# Minibinder designs against a gammaproteobacterial S16 family serine protease

Target sequence: MLDKRPLAALIANCSTLLGKPMQESMVVLGSMTLGGVLHPVQDLAGSMQVALEAGATKILIPMASATDIPTVPAETFTKFQVSFYSDPVDAVYKALGVS

Starting minibinder: SLYDFFSAFPGDKSIPNEAKEVAFDYMNLASHGKLTEKDRKETIKKLRKIQKEKGIKSEKFKEFVDYIEAQ

Structure prediction before any mutation:
Amino acid sequence: MLDKRPLAALIANCSTLLGKPMQESMVVLGSMTLGGVLHPVQDLAGSMQVALEAGATKILIPMASATDIPTVPAETFTKFQVSFYSDPVDAVYKALGVS
Amino acid sequence: SLYDFFSAFPGDKSIPNEAKEVAFDYMNLASHGKLTEKDRKETIKKLRKIQKEKGIKSEKFKEFVDYIEAQ
Repeated sequence: MLDKRPLAALIANCSTLLGKPMQESMVVLGSMTLGGVLHPVQDLAGSMQVALEAGATKILIPMASATDIPTVPAETFTKFQVSFYSDPVDAVYKALGVS
Repeated sequence: SLYDFFSAFPGDKSIPNEAKEVAFDYMNLASHGKLTEKDRKETIKKLRKIQKEKGIKSEKFKEFVDYIEAQ
């Protein structure tokens, strides 16, 4: 099972180095190996529902998970501002709201 | 539907990331009822410019541009 800690740790370290907090009400989905390989969300619909119940309004999803979007109920999906990431640096920039 | 484009675009490697980001901005605005006619026209203009500059051949991209032009 892939460990979510490397991506979360990367974002947290970069947040500290750049002095920028993660965007408010944002949840980052997906996982990364220690070697930096990104993996899709195993249960996209379930993960989005949990994020919604936690009060998230912005969600950042691996591009590889996009094929699972039809499995997400429309009323759940439409409550989020949805963004995608294709590599770990991309995920950091979007999570911190830098461009 | 917009869901079809949200699921099709990220995996289409023939669509440049610049074009995907413009399309995602449009889709987010549209799905939240915040899309203006100005946003739609500007989005079409940006996408056509990128398509010409990058030589985008994706049929899903063409379908998206046609979809928003028909709105």

All structures here were modelled, and every ranking is a prediction drawn from them, not a measurement.

## Design 1: N17→Q + E21→H

Both substitutions fell in the binder's helix 2, where N17 grazed the target's M63 and S86 and E21 formed a salt bridge with target K94. The design ranked lower than the starting sequence, which remained the incumbent. It had no reliable placement on the target, so the contacts offered no explanation, and neither substitution could be blamed alone.

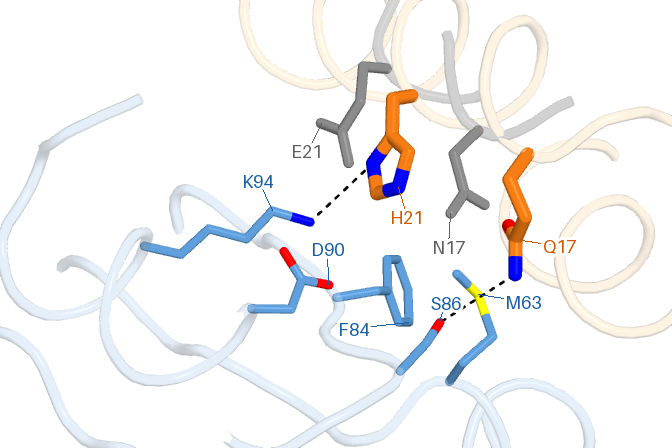
N17→Q + E21→H near target M63, S86 and K94, with old side chains in gray, new ones in orange and target residues in blue. Here and below, any dashes link polar atoms that lie close in one sampled model; the description keeps to bonds found in a majority of the models.

## Design 2: Y3→L

In helix 1 of the binder, Y3 rested against a hydrophobic patch formed by the target's I69, A74 and F77. With leucine there, the design ranked lower and was set aside. Its pose was uncertain, but a shorter, branched side chain may have been unable to span the surface that the ring had covered.

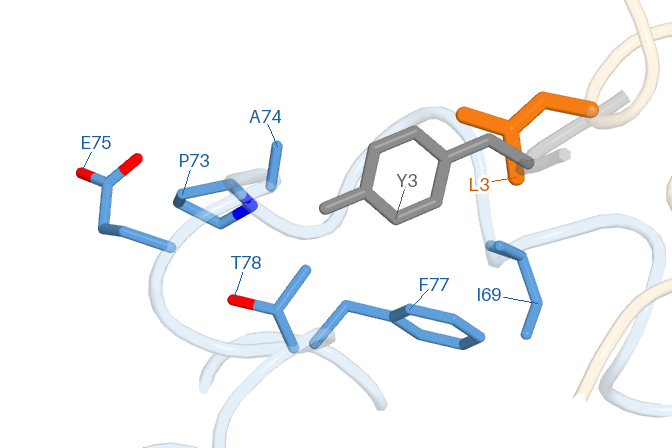
Y3→L beside target I69, A74 and F77.

## Design 3: P10→W

Tryptophan replaced a proline farther along helix 1 that touched the target's M63, A66 and F84. This design ranked below the incumbent, and no dependable complex emerged. The large, rigid indole may have been difficult to fit where a compact proline had sat.

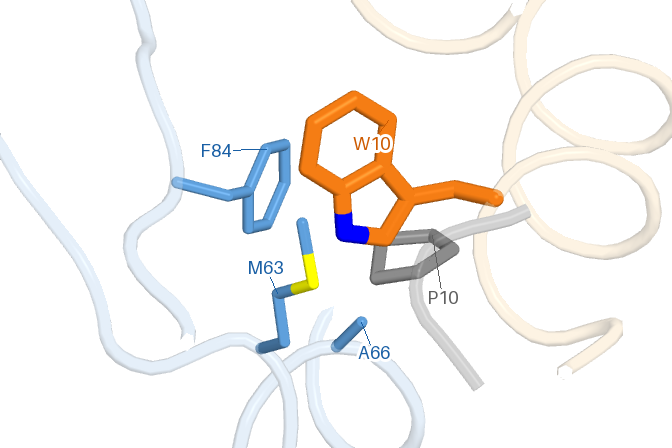
P10→W, laid onto the earlier design's pose, with target M63, A66 and F84.

## Design 4: Y3→M

The binder's Y3, which contacted target I69, A74 and F77, became methionine. The ranking fell, and the binder's position could not be trusted. Since a flexible aliphatic chain had now failed to replace tyrosine just as a branched one had, hydrophobicity alone seemed insufficient. The ring, its hydroxyl or both probably mattered.

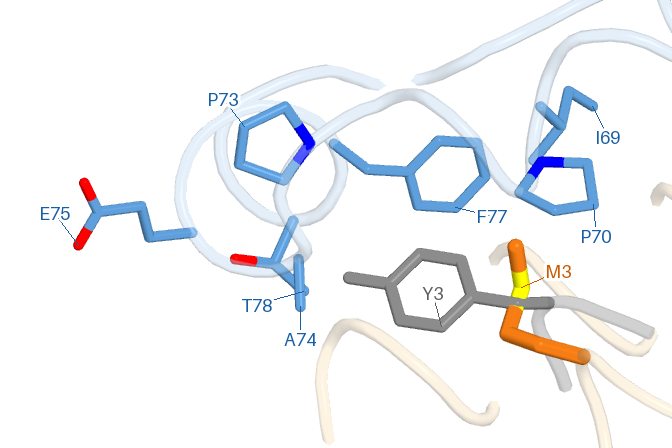
Y3→M among target I69, P73, A74 and F77.

## Design 5: N28→F

On the binder's helix 2, N28 lay against target Q81 and hydrogen-bonded to the backbone of V82 in the same strand. Substituting phenylalanine gave a lower-ranking design without a well-defined pose. An asparagine amide can satisfy the exposed backbone groups of a strand, whereas a phenyl ring cannot, so losing that bond was a plausible cause, as was the added bulk.

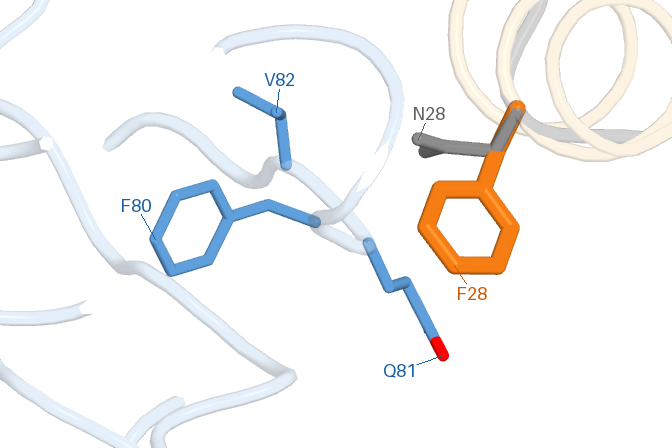
N28→F, superimposed on the earlier design's pose, with target F80, Q81 and V82.

## Design 6: F6→Y

This substitution added a hydroxyl to F6, a helix 1 residue nestled against the target's F77 and F84. The design ranked lower, leaving the starting sequence in place. The new contacts were too uncertain to read, though burying a polar group among nonpolar rings without a hydrogen-bond partner could have been costly.

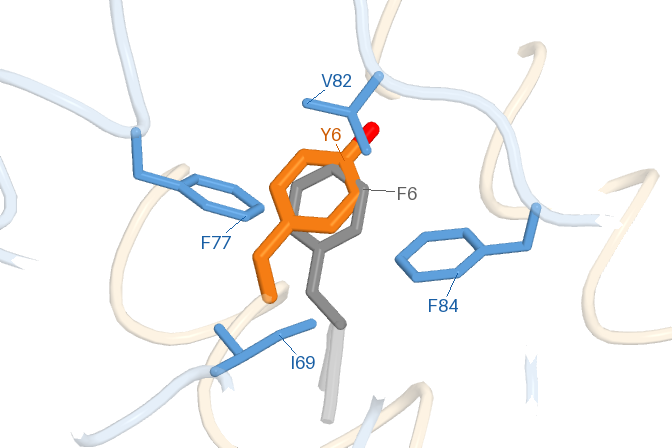
F6→Y with target I69, F77, V82 and F84.

## Design 7: E21→N

Neutral asparagine replaced the helix 2 glutamate that paired with target K94. The design ranked about level with the incumbent and was not adopted. Although its pose was unreliable, the tolerance for losing the charge suggested that the salt bridge contributed little, and that its loss alone was unlikely to explain design 1.

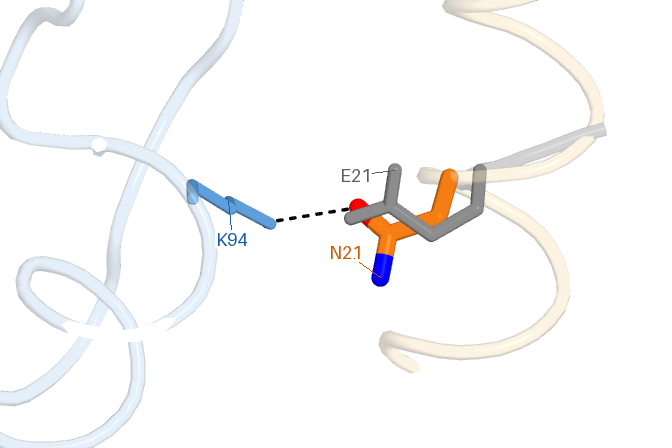
E21→N and target K94.

## Design 8: P10→M

Methionine took the place of the helix 1 proline that met target M63, A66 and F84. This design ranked far higher and became the incumbent.

M10 packed against the target's I69 and F84, and contacts shifted around it. Binder Y3 gained target P73, binder N17 settled against target M63, and binder F24 reached target F77. Binder F6 lost target F84, and the salt bridge to target K94 disappeared. Methionine could probably bend into a hydrophobic space that proline could not reach and tryptophan could not fit. Removing proline may also have eased the helix, although that had not been enough with tryptophan.

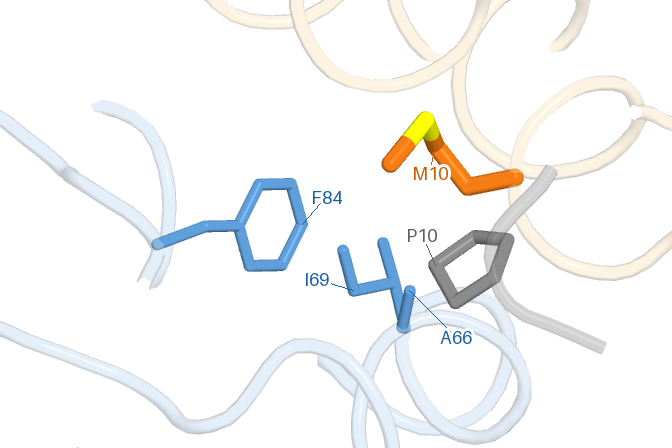
P10→M, with the old binder laid onto the new pose, beside target A66, I69 and F84.

## Design 9: N17→D

With M10 carried forward, the binder's N17, now leaning on target M63 from helix 2, was changed to aspartate. The ranking hardly moved, and asparagine stayed. D17 made the same contact, which suggested that the similar shapes of the two side chains mattered more than their difference in charge.

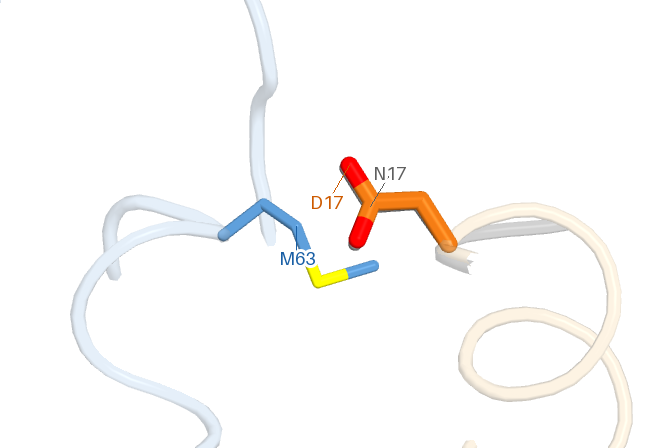
N17→D next to target M63.

## Design 10: M27→H + I68→M

The binder's M27, in helix 2, only brushed target F77 and T78, while its I68, in helix 4, had no consistent contact with the target. Together the substitutions ranked higher, and both entered the incumbent. H27 packed against target F77, whereas M68 still made no lasting contact. Packing between the two rings was the more visible explanation, but neither substitution was tested alone, and M68 could have acted through the binder's fold.

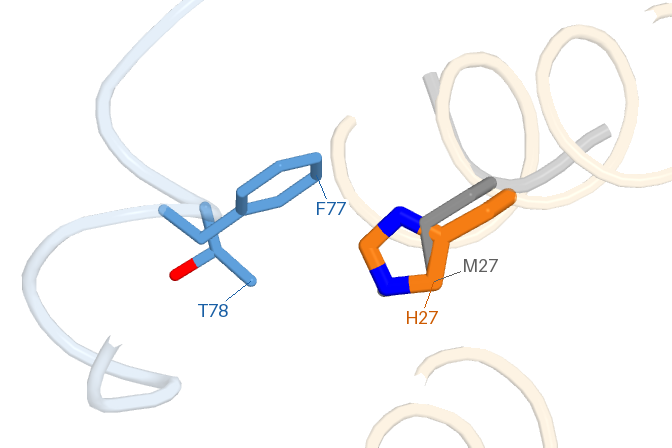
M27→H with target F77 and T78.

## Design 11: T43→S

T43, in the binder's helix 3, had no regular partner on the target. Trimming it to serine left the ranking essentially unchanged, so the incumbent kept threonine. S43 did not engage the target either, and the missing methyl group apparently mattered little this far from the interface.

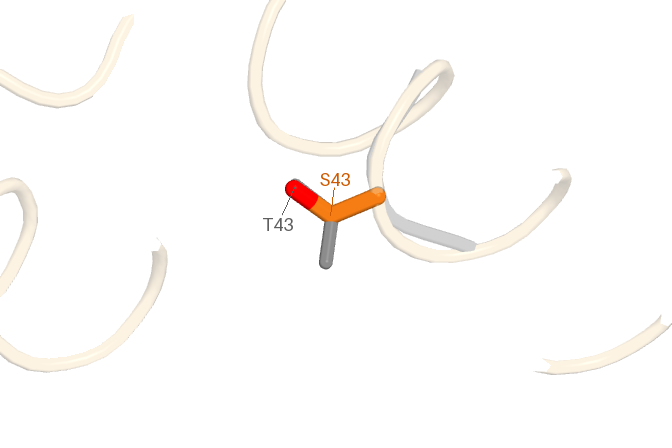
T43→S, with no target residue near enough to be drawn.

## Design 12: F24→L

In helix 2, the binder's F24 lay across V82, S83 and F84 of the target strand. Leucine lifted the design far above the incumbent and was carried forward.

L24 touched the same residues, and the gains appeared elsewhere. Binder Y3 added target V72, binder E21 added target F84, and binder N28 recovered its earlier packing against target Q81. Removing the rigid ring may have allowed both helices to seat more snugly while the strand remained covered.

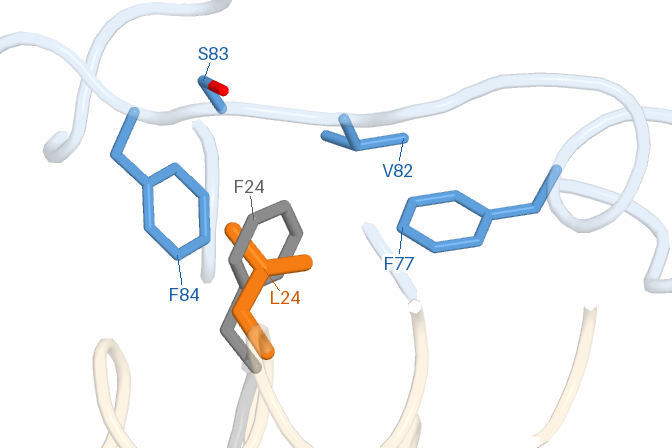
F24→L against target F77, V82, S83 and F84.

## Design 13: K13→R

Arginine replaced K13, a binder loop residue resting on target T67. The two designs ranked about equally, and lysine was retained. R13 preserved the contact, consistent with either long, basic side chain serving here and the guanidinium group adding little.

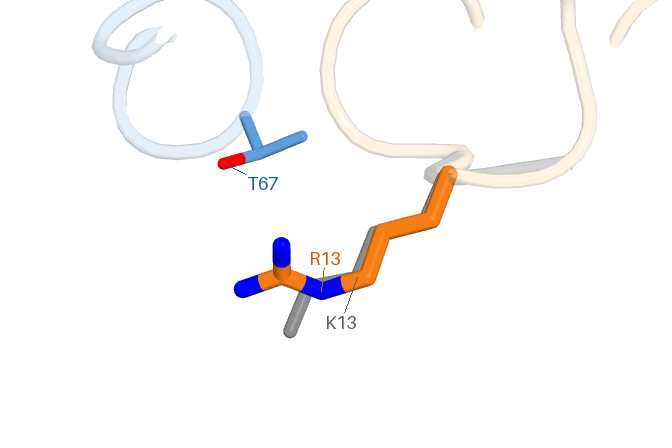
K13→R beside target T67.

## Design 14: L24→R

The binder's L24, which covered target V82, S83 and F84, was exchanged for arginine. The result ranked on a par with the incumbent and did not displace it.

R24 packed against target V82 and F84 and hydrogen-bonded to the V82 backbone. Meanwhile, binder Y3 lost target P73, and binder M10 lost a contact it had by then acquired with target A66. Arginine's flexible aliphatic stem probably stood in for leucine, with the new bond perhaps offsetting the lost packing.

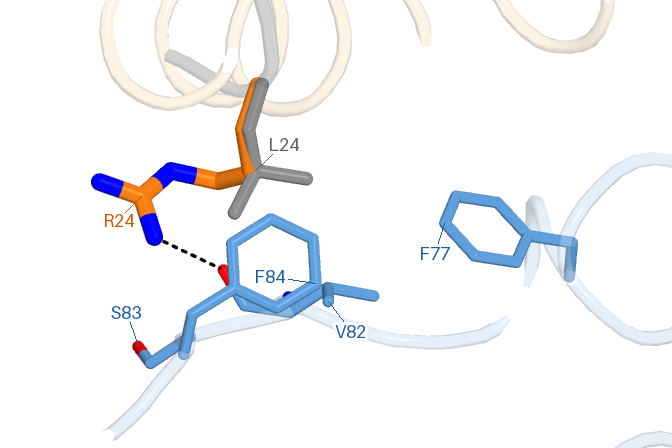
L24→R with target F77, V82, S83 and F84.

## Design 15: H27→Y + K62→Y

Tyrosines replaced the binder's H27, which sat against target F77, and its K62, a helix 4 residue with no persistent target contact. No clear difference in rank followed, and neither was kept. Y27 maintained the ring contact and added a hydrogen bond to target T78, while Y62 stayed uninvolved. Position 27 appeared to accept either ring, but the contacts did not explain why the extra bond brought no gain.

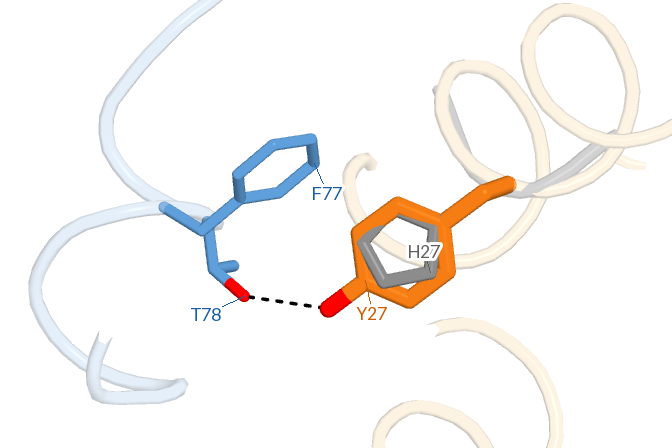
H27→Y near target F77 and T78.

## Design 16: G11→Q + L24→F

In the binder's helix 1, G11 skimmed target A66, T67 and P70, and in helix 2, L24 lay on target V82, S83 and F84. Changing both produced a design that ranked far lower, had no trustworthy pose and was dropped. Restoring F24 reversed the large gain of design 12 and could have accounted for the fall by itself, so the effect of Q11 remained unknown.

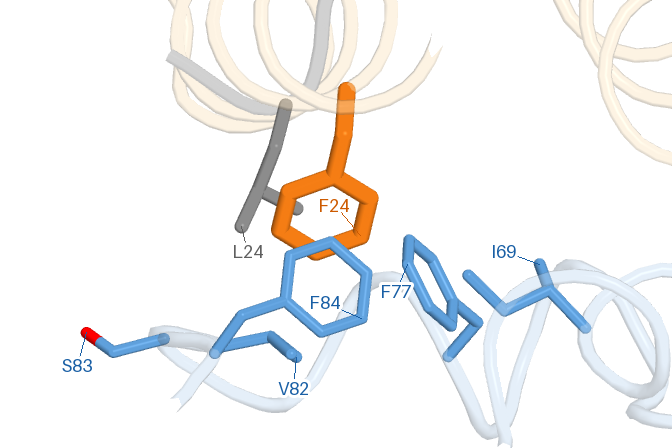
L24→F among target I69, F77, V82, S83 and F84.

## The final design: P10→M + F24→L + M27→H + I68→M

Design 12 was the best overall, ranking far higher than the starting minibinder, and its interface was predicted with confidence.

Final sequence: SLYDFFSAFMGDKSIPNEAKEVALDYHNLASHGKLTEKDRKETIKKLRKIQKEKGIKSEKFKEFVDYMEAQ

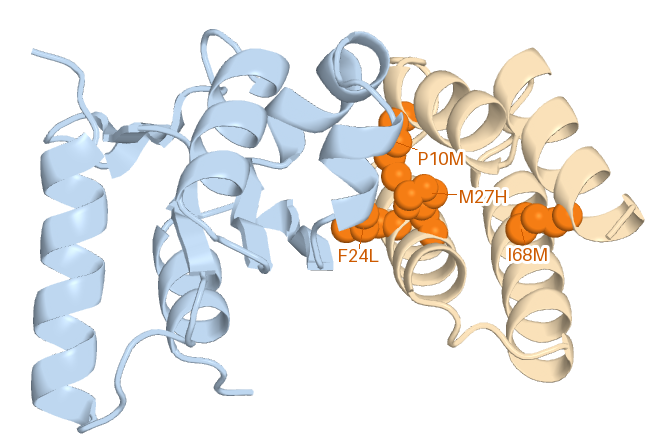
The whole final complex, with the target in pale blue, the binder in pale orange and the side chains changed from the start as orange spheres.

## What the predictions favored against this target

The predictions favored a binder that covered the target's hydrophobic I69, F77 and F84 while hydrogen-bonding to nearby backbone. On binder helix 1, that meant tyrosine at position 3, which in the final model packed against target I69, V72, P73, A74 and F77 and bonded to the backbone of I69 and V72. It also meant phenylalanine at position 6 against target F77, and flexible, nonpolar methionine at position 10 against target A66, I69 and F84.

On binder helix 2, the models preferred a nonaromatic side chain at position 24 over target V82 to F84, with leucine and arginine ranking alike. They favored a small amide at position 28 for the target's V82 backbone. A ring at position 27 appeared to suit target F77, though that evidence came only from paired substitutions.

The predictions argued against leucine or methionine at binder position 3, a hydroxyl on the ring at 6, and bulky aromatics at 10, 24 or 28. Conservative substitutions at binder positions 13, 17 and 43 made little difference, and the salt bridge to target K94 seemed dispensable. The largest gains in predicted binding came from medium-sized aliphatic side chains at binder positions 10 and 24, both next to target F84.